User: What surface does this minibinder cover on its target, the DUF2314 domain-containing protein from Hyphomonas?

Target: MRAAVLFAALALLAACGGERVAEDGPPPLYKYTALKEAVTDARQTLPVFWKAYESGNPAYSDFALNVTTGSDRYTEEHVWLTDIRHVDGEHYAGVIPEDHEIRDGLAPGDMIAFLPEQVADWRFREDGKFRGAYTTRAMMNLAPDANIDNIRAMFHDSPVP

Starting binder: DRDEDARELFEVADIILSLAIFLFRNGLISDRLLNFLFREFQYIVAEIAKDREGRRHLRRIRRYLRRFRRLIRRYRRRR

Co-folded model of the target and the binder:
């Protein structure tokens, strides 16, 4: 639990934040434990993504991976990459989406090379609905109850087939 | 380790911003949902900046806030 100091600080702030939540705000910071668990689950189920990616099954589309980029803790960022490609061996590449602004030297449309251990989440559509997306699902569970049904309709009930 | 603490808080900030962008792109963002995500985002970046080690990341925090404010402006224009 390397994050013990961080989560201890978050837990203390969550207790204070819980009192602030009385203003119809979000629950305390310990809710972010669920996001960490979501990343763990995404990493553990990543083989499902690769199996679907390599299958050629026309039911599967819109493959995306959330990848940790950057060379140090001051430039590190998590980015959803699209148009995933196998380069060789265990090397992959993906495209930075138009909607992201990243650190100097990278722009929307650029390709990022990555290794599988850099992946923090994954998603693809099966018959038009999303599989995976563990961190997205976790955040939606924390969101207020407005328009959530429309968002849920984009996702299969289970993150895996 | 306080640098690892900031790292994990930035991960949360990235998740929140990514969700906001995803919902905006798919036409599913609403005033209520955008306000929720932005409040969570502000809370997280404020937590990063609370101590001296976290404030070493102010350039990254400003970049993240700029991204989110740009998304809000785009949403208001499409409204």
């Amino acid at each position: 639990m390397r994050a013990a100091v961080l989560f201890a600080a978050l837990a203390l702030l969550a207790a204070c934040g819980g009192e602030r939540v009385a203003e119809d705000g979000p629950p305390p910071l310990y809710k972010y434990t669920a996001l960490k668990e979501a990343v763990t689950d995404a990493r553990q189920t990543l083989p499902v993504f690769w199996k679907a990616y390599e299958s050629g099954n026309p039911a599967y589309s819109d493959f995306a991976l959330n990848v940790t980029t950057g060379s140090d803790r001051y430039t590190e960022e998590h980015v959803w990459l699209t148009d995933i490609r196998h380069v060789d061996g265990e090397h992959y590449a993906g495209v930075i989406p138009e909607d992201h602004e990243i650190r100097d030297g990278l722009a929307p449309g650029d390709m990022i090379a990555f290794l599988p251990e850099q992946v923090a989440d994954w998603r693809f559509r099966e018959d038009g609905k999303f599989r995976g997306a563990y961190t997205t699902r976790a955040m939606m569970n924390l969101a207020p109850d407005a328009n959530i049904d429309n968002i849920r309709a984009m996702f299969h009930d289970s993150p895996v087939p | 380790d306080r640098d690892e603490d900031a790292r994990e808080l930035f991960e949360v900030a990235d998740i929140i911003l990514s969700l906001a962008i995803f919902l905006f792109r798919n036409g599913l963002i609403s005033d209520r949902l955008l306000n929720f995500l932005f409040r969570e985002f502000q809370y997280i970046v404020a937590e990063i900046a609370k101590d001296r080690e976290g404030r070493r990341h102010l350039r990254r925090i400003r970049r993240y806030l700029r991204r989110f404010r740009r998304l809000i402006r785009r949403y208001r224009r499409r409204r």

Expert: Its first two helices lie across a largely nonpolar patch that includes the target's Tyr32, Leu35 and Met139. Its arginine-rich third helix faces an acidic stretch formed by the target's Glu76, Glu77 and Glu101. All structures and outcomes here come from computational prediction, with nothing measured. Each step is compared with the current lead, initially the starting binder.

User: What happens with phenylalanine in place of Glu8 and leucine in place of Glu40?

Expert: The predicted effect is negative. Phe8 in helix 1 rests against the target's Tyr32 and Lys36, and Leu40 in helix 2 against its Pro26, Tyr32 and Met139. Gone are the glutamates' salt bridges to target Lys36 and Lys31, and Glu40's hydrogen bond to Tyr32. Those losses may outweigh the new packing, though the swaps cannot be separated.

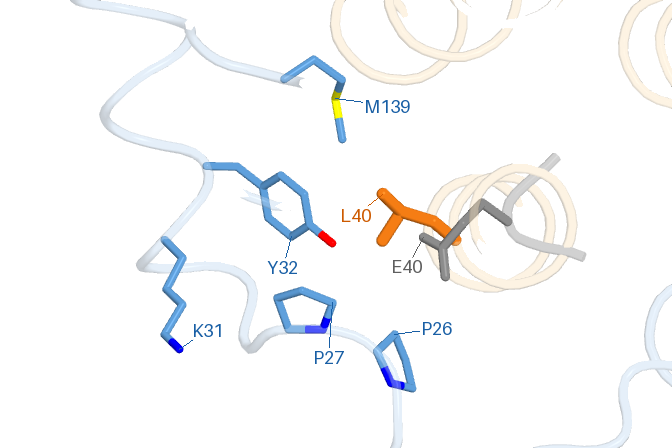
Leucine (orange) in place of Glu40 (gray), with the target's Pro26, Lys31, Tyr32 and Met139 in blue. Only one of the repeated predictions is pictured each time, with dashes for its possible hydrogen bonds; only those that persist from model to model count as bonds in the text.

User: And isoleucine in place of Val12?

Expert: It is predicted to be neutral, so the lead stays. Both side chains reach from helix 1 to the target's Tyr32 and Leu35. The extra carbon finds no new partner.

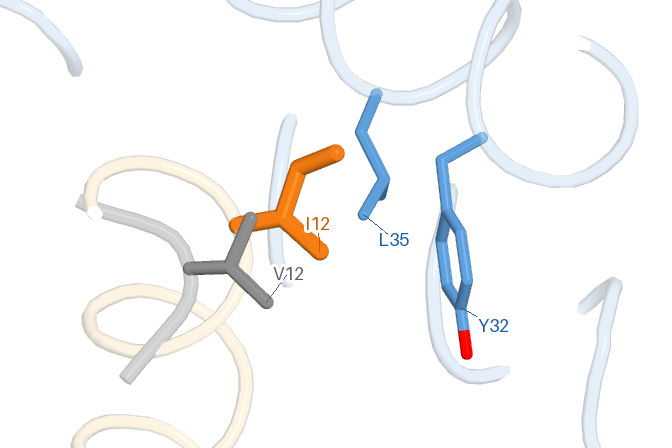
Isoleucine in place of Val12, with the target's Tyr32 and Leu35.

User: What about threonine in place of Tyr64?

Expert: That ranks lower. Tyr64 in helix 3 leans on the target's Glu77, while threonine makes no lasting contact and the binder moves. The shorter side chain probably cannot span the gap.

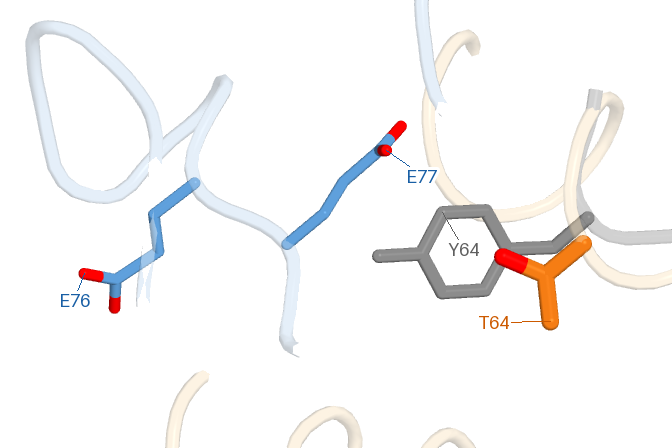
Threonine in place of Tyr64, with the target's Glu76 and Glu77.

User: Suppose there is threonine in place of Ile15 and leucine in place of Lys50.

Expert: The pair is far inferior by the score. Thr15 keeps isoleucine's partners, the target's Leu35 and Thr135, and adds Met139, but brings a hydroxyl into mostly nonpolar surroundings. Position 50 in helix 2 stays clear of the target. The binder also resettles with its Glu11 near the like-charged target Glu76. The polar residue at 15 is a plausible cause, but is not isolated.

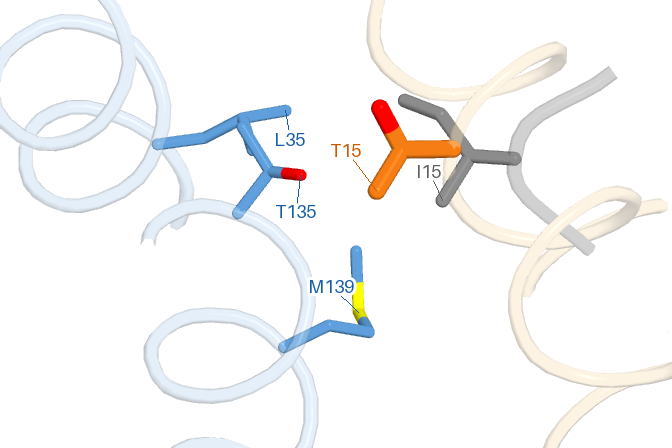
Threonine in place of Ile15, with the target's Leu35, Thr135 and Met139.

User: How does methionine in place of Glu40 fare?

Expert: It ranks below the lead. Methionine lies against the target's Pro27, Tyr32 and Met139, giving up the salt bridge to Lys31 and the hydrogen bond to Tyr32. In this design, the packing apparently does not repay that loss.

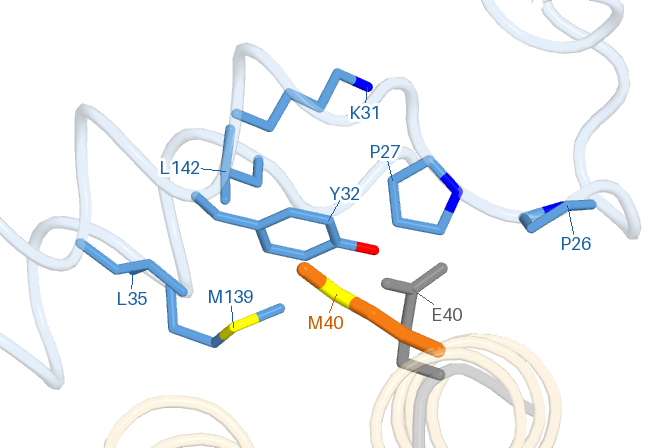
Methionine in place of Glu40, with the target's Pro27, Lys31, Tyr32 and Met139.

User: What does phenylalanine in place of Leu9 do?

Expert: The ranking is essentially unchanged, and the swap is not kept. Leu9 in helix 1 has no regular partner, whereas the ring reaches the target's Pro28 and Leu29. Meanwhile the binder's Arg32 and Tyr43 lose contacts, which may cancel the gain.

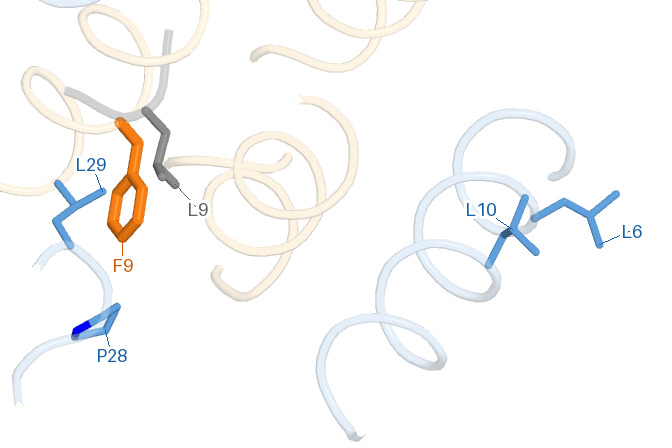
Phenylalanine in place of Leu9, with the target's Pro28 and Leu29.

User: And leucine in place of Phe36?

Expert: This is predicted to be deleterious. From helix 2, Phe36 covers the target's Met139, Leu142, Ala143 and Pro144, while leucine retains only Pro144. That nonpolar patch seems to need the breadth of a ring.

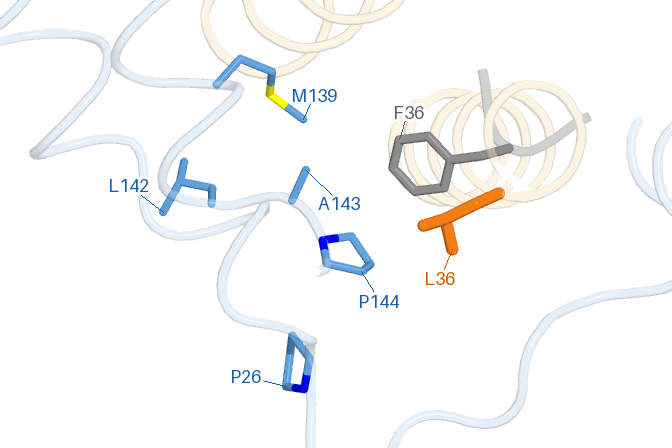
Leucine in place of Phe36, with the target's Met139, Leu142, Ala143 and Pro144.

User: What about methionine in place of Glu8 with asparagine in place of Arg66?

Expert: Together they rank lower. Met8 touches the target's Tyr32 but cannot form glutamate's salt bridge with Lys36. Position 66 in helix 3 has no stable partner either way. Losing the charge pair may matter, though both steps that replace Glu8 also carry another swap.

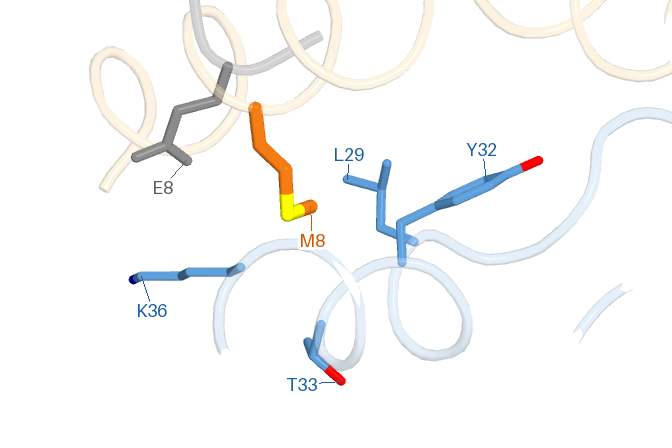
Methionine in place of Glu8, with the old binder overlaid on the new pose and the target's Tyr32 and Lys36 shown.

User: How about lysine in place of Arg7?

Expert: The predicted effect is negative. Arg7 in helix 1 lies along the target's Glu76 and forms a salt bridge with it, while lysine only grazes it. The charge is the same, so arginine's reach and broad guanidinium group probably make the difference.

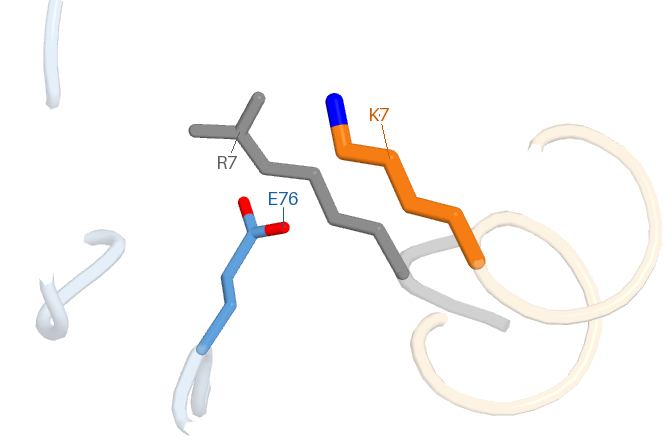
Lysine in place of Arg7, with the target's Glu76.

User: What follows from tyrosine in place of Leu37?

Expert: The predicted effect is positive, and this design becomes the current lead. Like leucine, Tyr37 in helix 2 sits against the target's Met139, but it also hydrogen-bonds to that residue's backbone. Adding a polar anchor while keeping the packing is a likely reason.

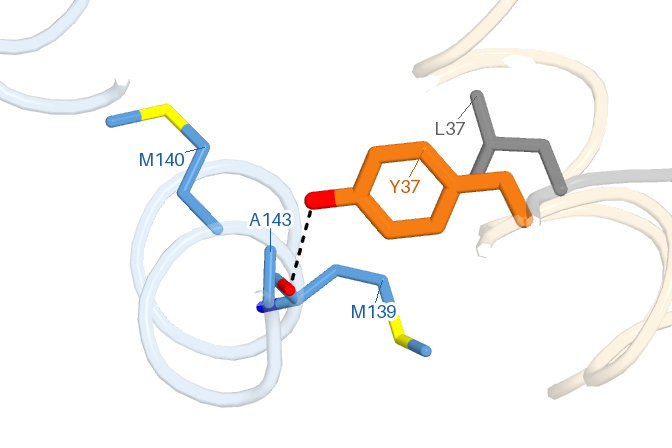
Tyrosine in place of Leu37, with the target's Met139, Met140 and Ala143.

User: From there, what about proline in place of Glu40 and isoleucine in place of Arg62?

Expert: That design is inferior by the score. Pro40 loses glutamate's links to the target's Lys31 and Tyr32, and proline tends to disrupt helices. In helix 3, position 62 trades the target's Leu6 for its Val5, Ala9 and Leu12. These new contacts near the target's N-terminus do not rescue the pair.

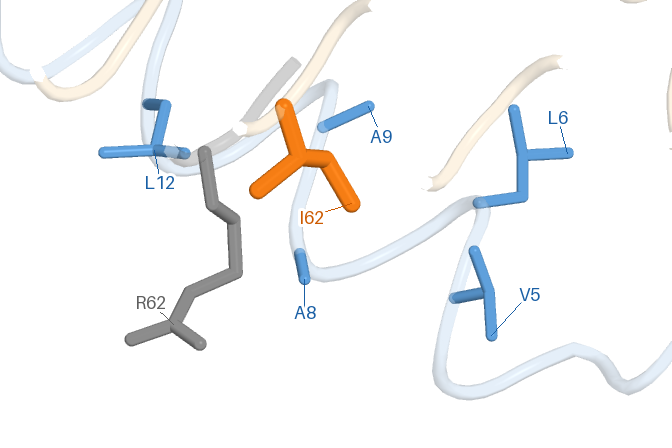
Isoleucine in place of Arg62, with the target's Val5, Leu6, Ala9 and Leu12.

User: And glutamate in place of His57?

Expert: It ranks far lower. In the lead, His57 in helix 3 touches the target's Arg73 and Tyr74. Glutamate keeps only Tyr74, and the binder's Asp3 also loses Arg73. A ring may suit this loop better than a carboxylate, although the contacts do not fully explain so large a drop.

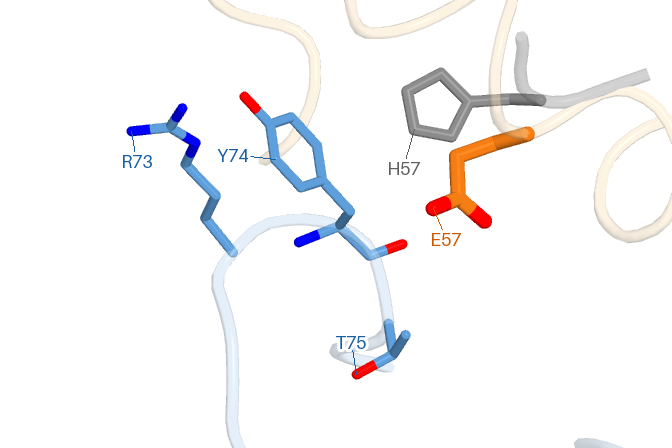
Glutamate in place of His57, with the target's Arg73, Tyr74 and Thr75.

User: What is the effect of asparagine in place of Asp14?

Expert: It is predicted to be deleterious. Asp14 in helix 1 hydrogen-bonds to the backbone of the target's His78, despite the like-charged Glu77 nearby. Asparagine removes that repulsion and still touches His78, but bonds to the Glu76 backbone instead, and the binder slips. The original bond seems worth the repulsion.

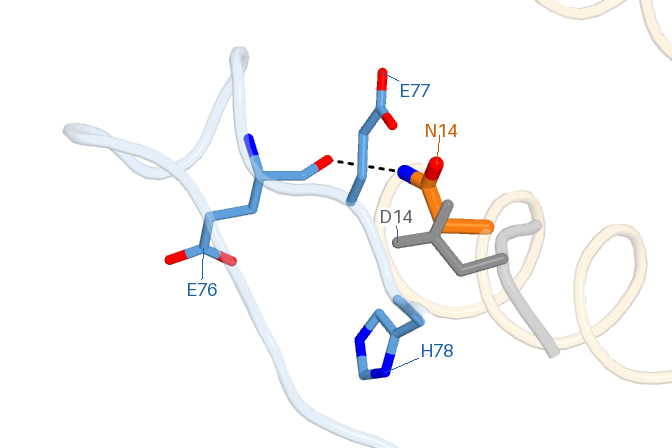
Asparagine in place of Asp14, with the target's Glu76, Glu77 and His78.

User: What about phenylalanine in place of Tyr37 and lysine in place of Glu53?

Expert: The combination ranks lower. Phe37 stays against the target's Met139 but, lacking the hydroxyl, loses the backbone hydrogen bond. Position 53 in helix 3 engages nothing on the target before or after. This fits a useful role for the hydroxyl, though the charge reversal could contribute.

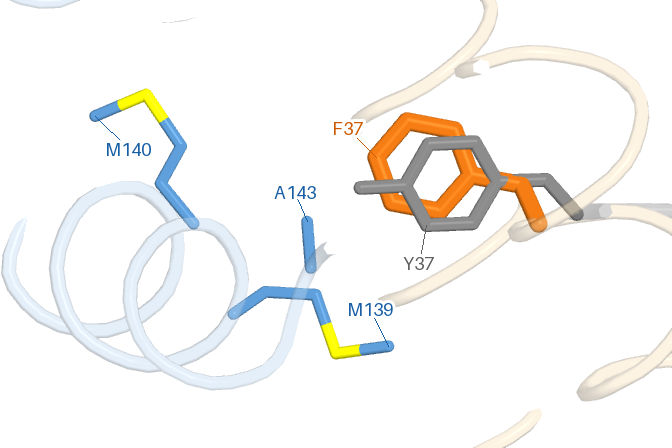
Phenylalanine in place of Tyr37, with the target's Met139, Met140 and Ala143.

User: And glutamate in place of Asp14?

Expert: The predicted effect is strongly negative. Glutamate still touches the target's His78 but loses the bond to its backbone, and the binder's Arg25 loses its salt bridge to target Asp99. With the asparagine result, this suggests that the bond needs both aspartate's length and its carboxylate.

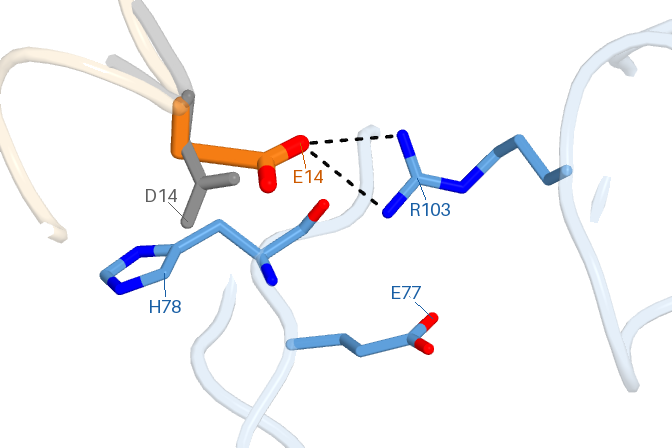
Glutamate in place of Asp14, with the target's Glu77, His78 and Arg103.

User: How does asparagine in place of Leu19 do?

Expert: It is superior by the score and becomes the current lead. Leu19 in helix 1 rests on the target's Met139 and Met140. Asparagine keeps Met139 and hydrogen-bonds to Trp80, Thr135 and Thr136, while the binder's Ser18 gains a bond to target Asn66. Some nonpolar contacts go, but the amide appears to satisfy polar groups that leucine cannot.

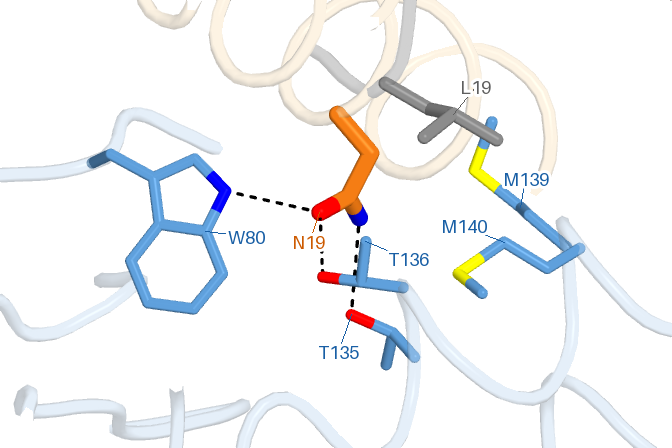
Asparagine in place of Leu19, with the target's Trp80, Thr135, Thr136 and Met139.

User: What about tyrosine in place of Leu17 with methionine in place of Glu40?

Expert: The pair is predicted to be beneficial, and both swaps are carried forward. Leu17 in helix 1 has no regular partner, whereas tyrosine meets the target's His100 and hydrogen-bonds to its Glu101 backbone. Met40 exchanges glutamate's polar links for packing against target Pro27 and Tyr32. The binder's Glu4 gains a salt bridge to target Arg73, and its Glu11 takes over target Lys36 from Glu8. Methionine alone ranks lower in the starting design, which hints at Tyr17, but the background differs and neither swap is isolated here.

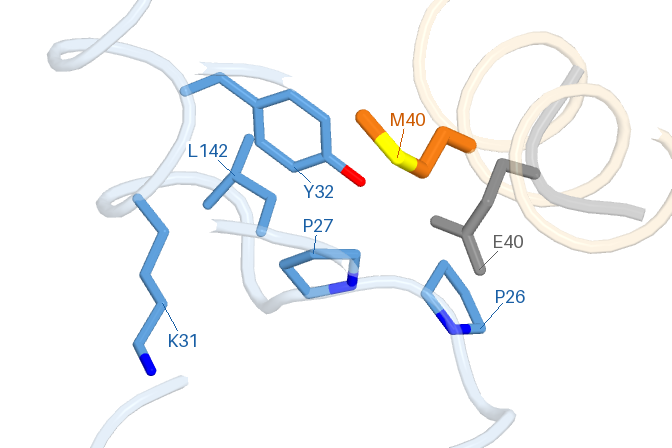
Methionine in place of Glu40, with the target's Pro27, Lys31 and Tyr32.

User: Which design is best overall?

Expert: That last one, carrying Tyr17, Asn19, Tyr37 and Met40. It ranks far higher than the start, and its interface is predicted with confidence.

Final binder: DRDEDARELFEVADIIYSNAIFLFRNGLISDRLLNFYFRMFQYIVAEIAKDREGRRHLRRIRRYLRRFRRLIRRYRRRR

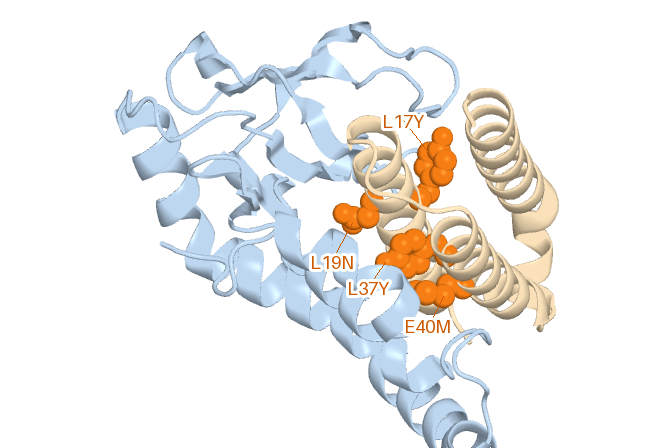
The final complex, with the target in pale blue, the binder in pale orange and the side chains that differ from the start as orange spheres.

User: So what does this target want from a binder?

Expert: The predictions favor nonpolar packing secured by well-placed hydrogen bonds. On the binder, that means asparagine at 19 for the target's Trp80, Thr135 and Thr136, aspartate at 14 for its His78 backbone, and tyrosine at 37 for its Met139 backbone. Position 36 suits a broad ring, 12 takes valine or isoleucine, and 15 is probably best left nonpolar. Tyr17 and Met40 are supported as a pair.

Around that core, they favor Arg7 against the target's Glu76 and His57 against its Tyr74, with the arginines of helix 3 facing the acidic stretch throughout. They disfavor shrinking the binder's Phe36 or Tyr64, putting glutamate at 57 or proline in helix 2, and trading salt bridges for packing alone. Even conservative swaps at Arg7 and Asp14 are predicted to be costly.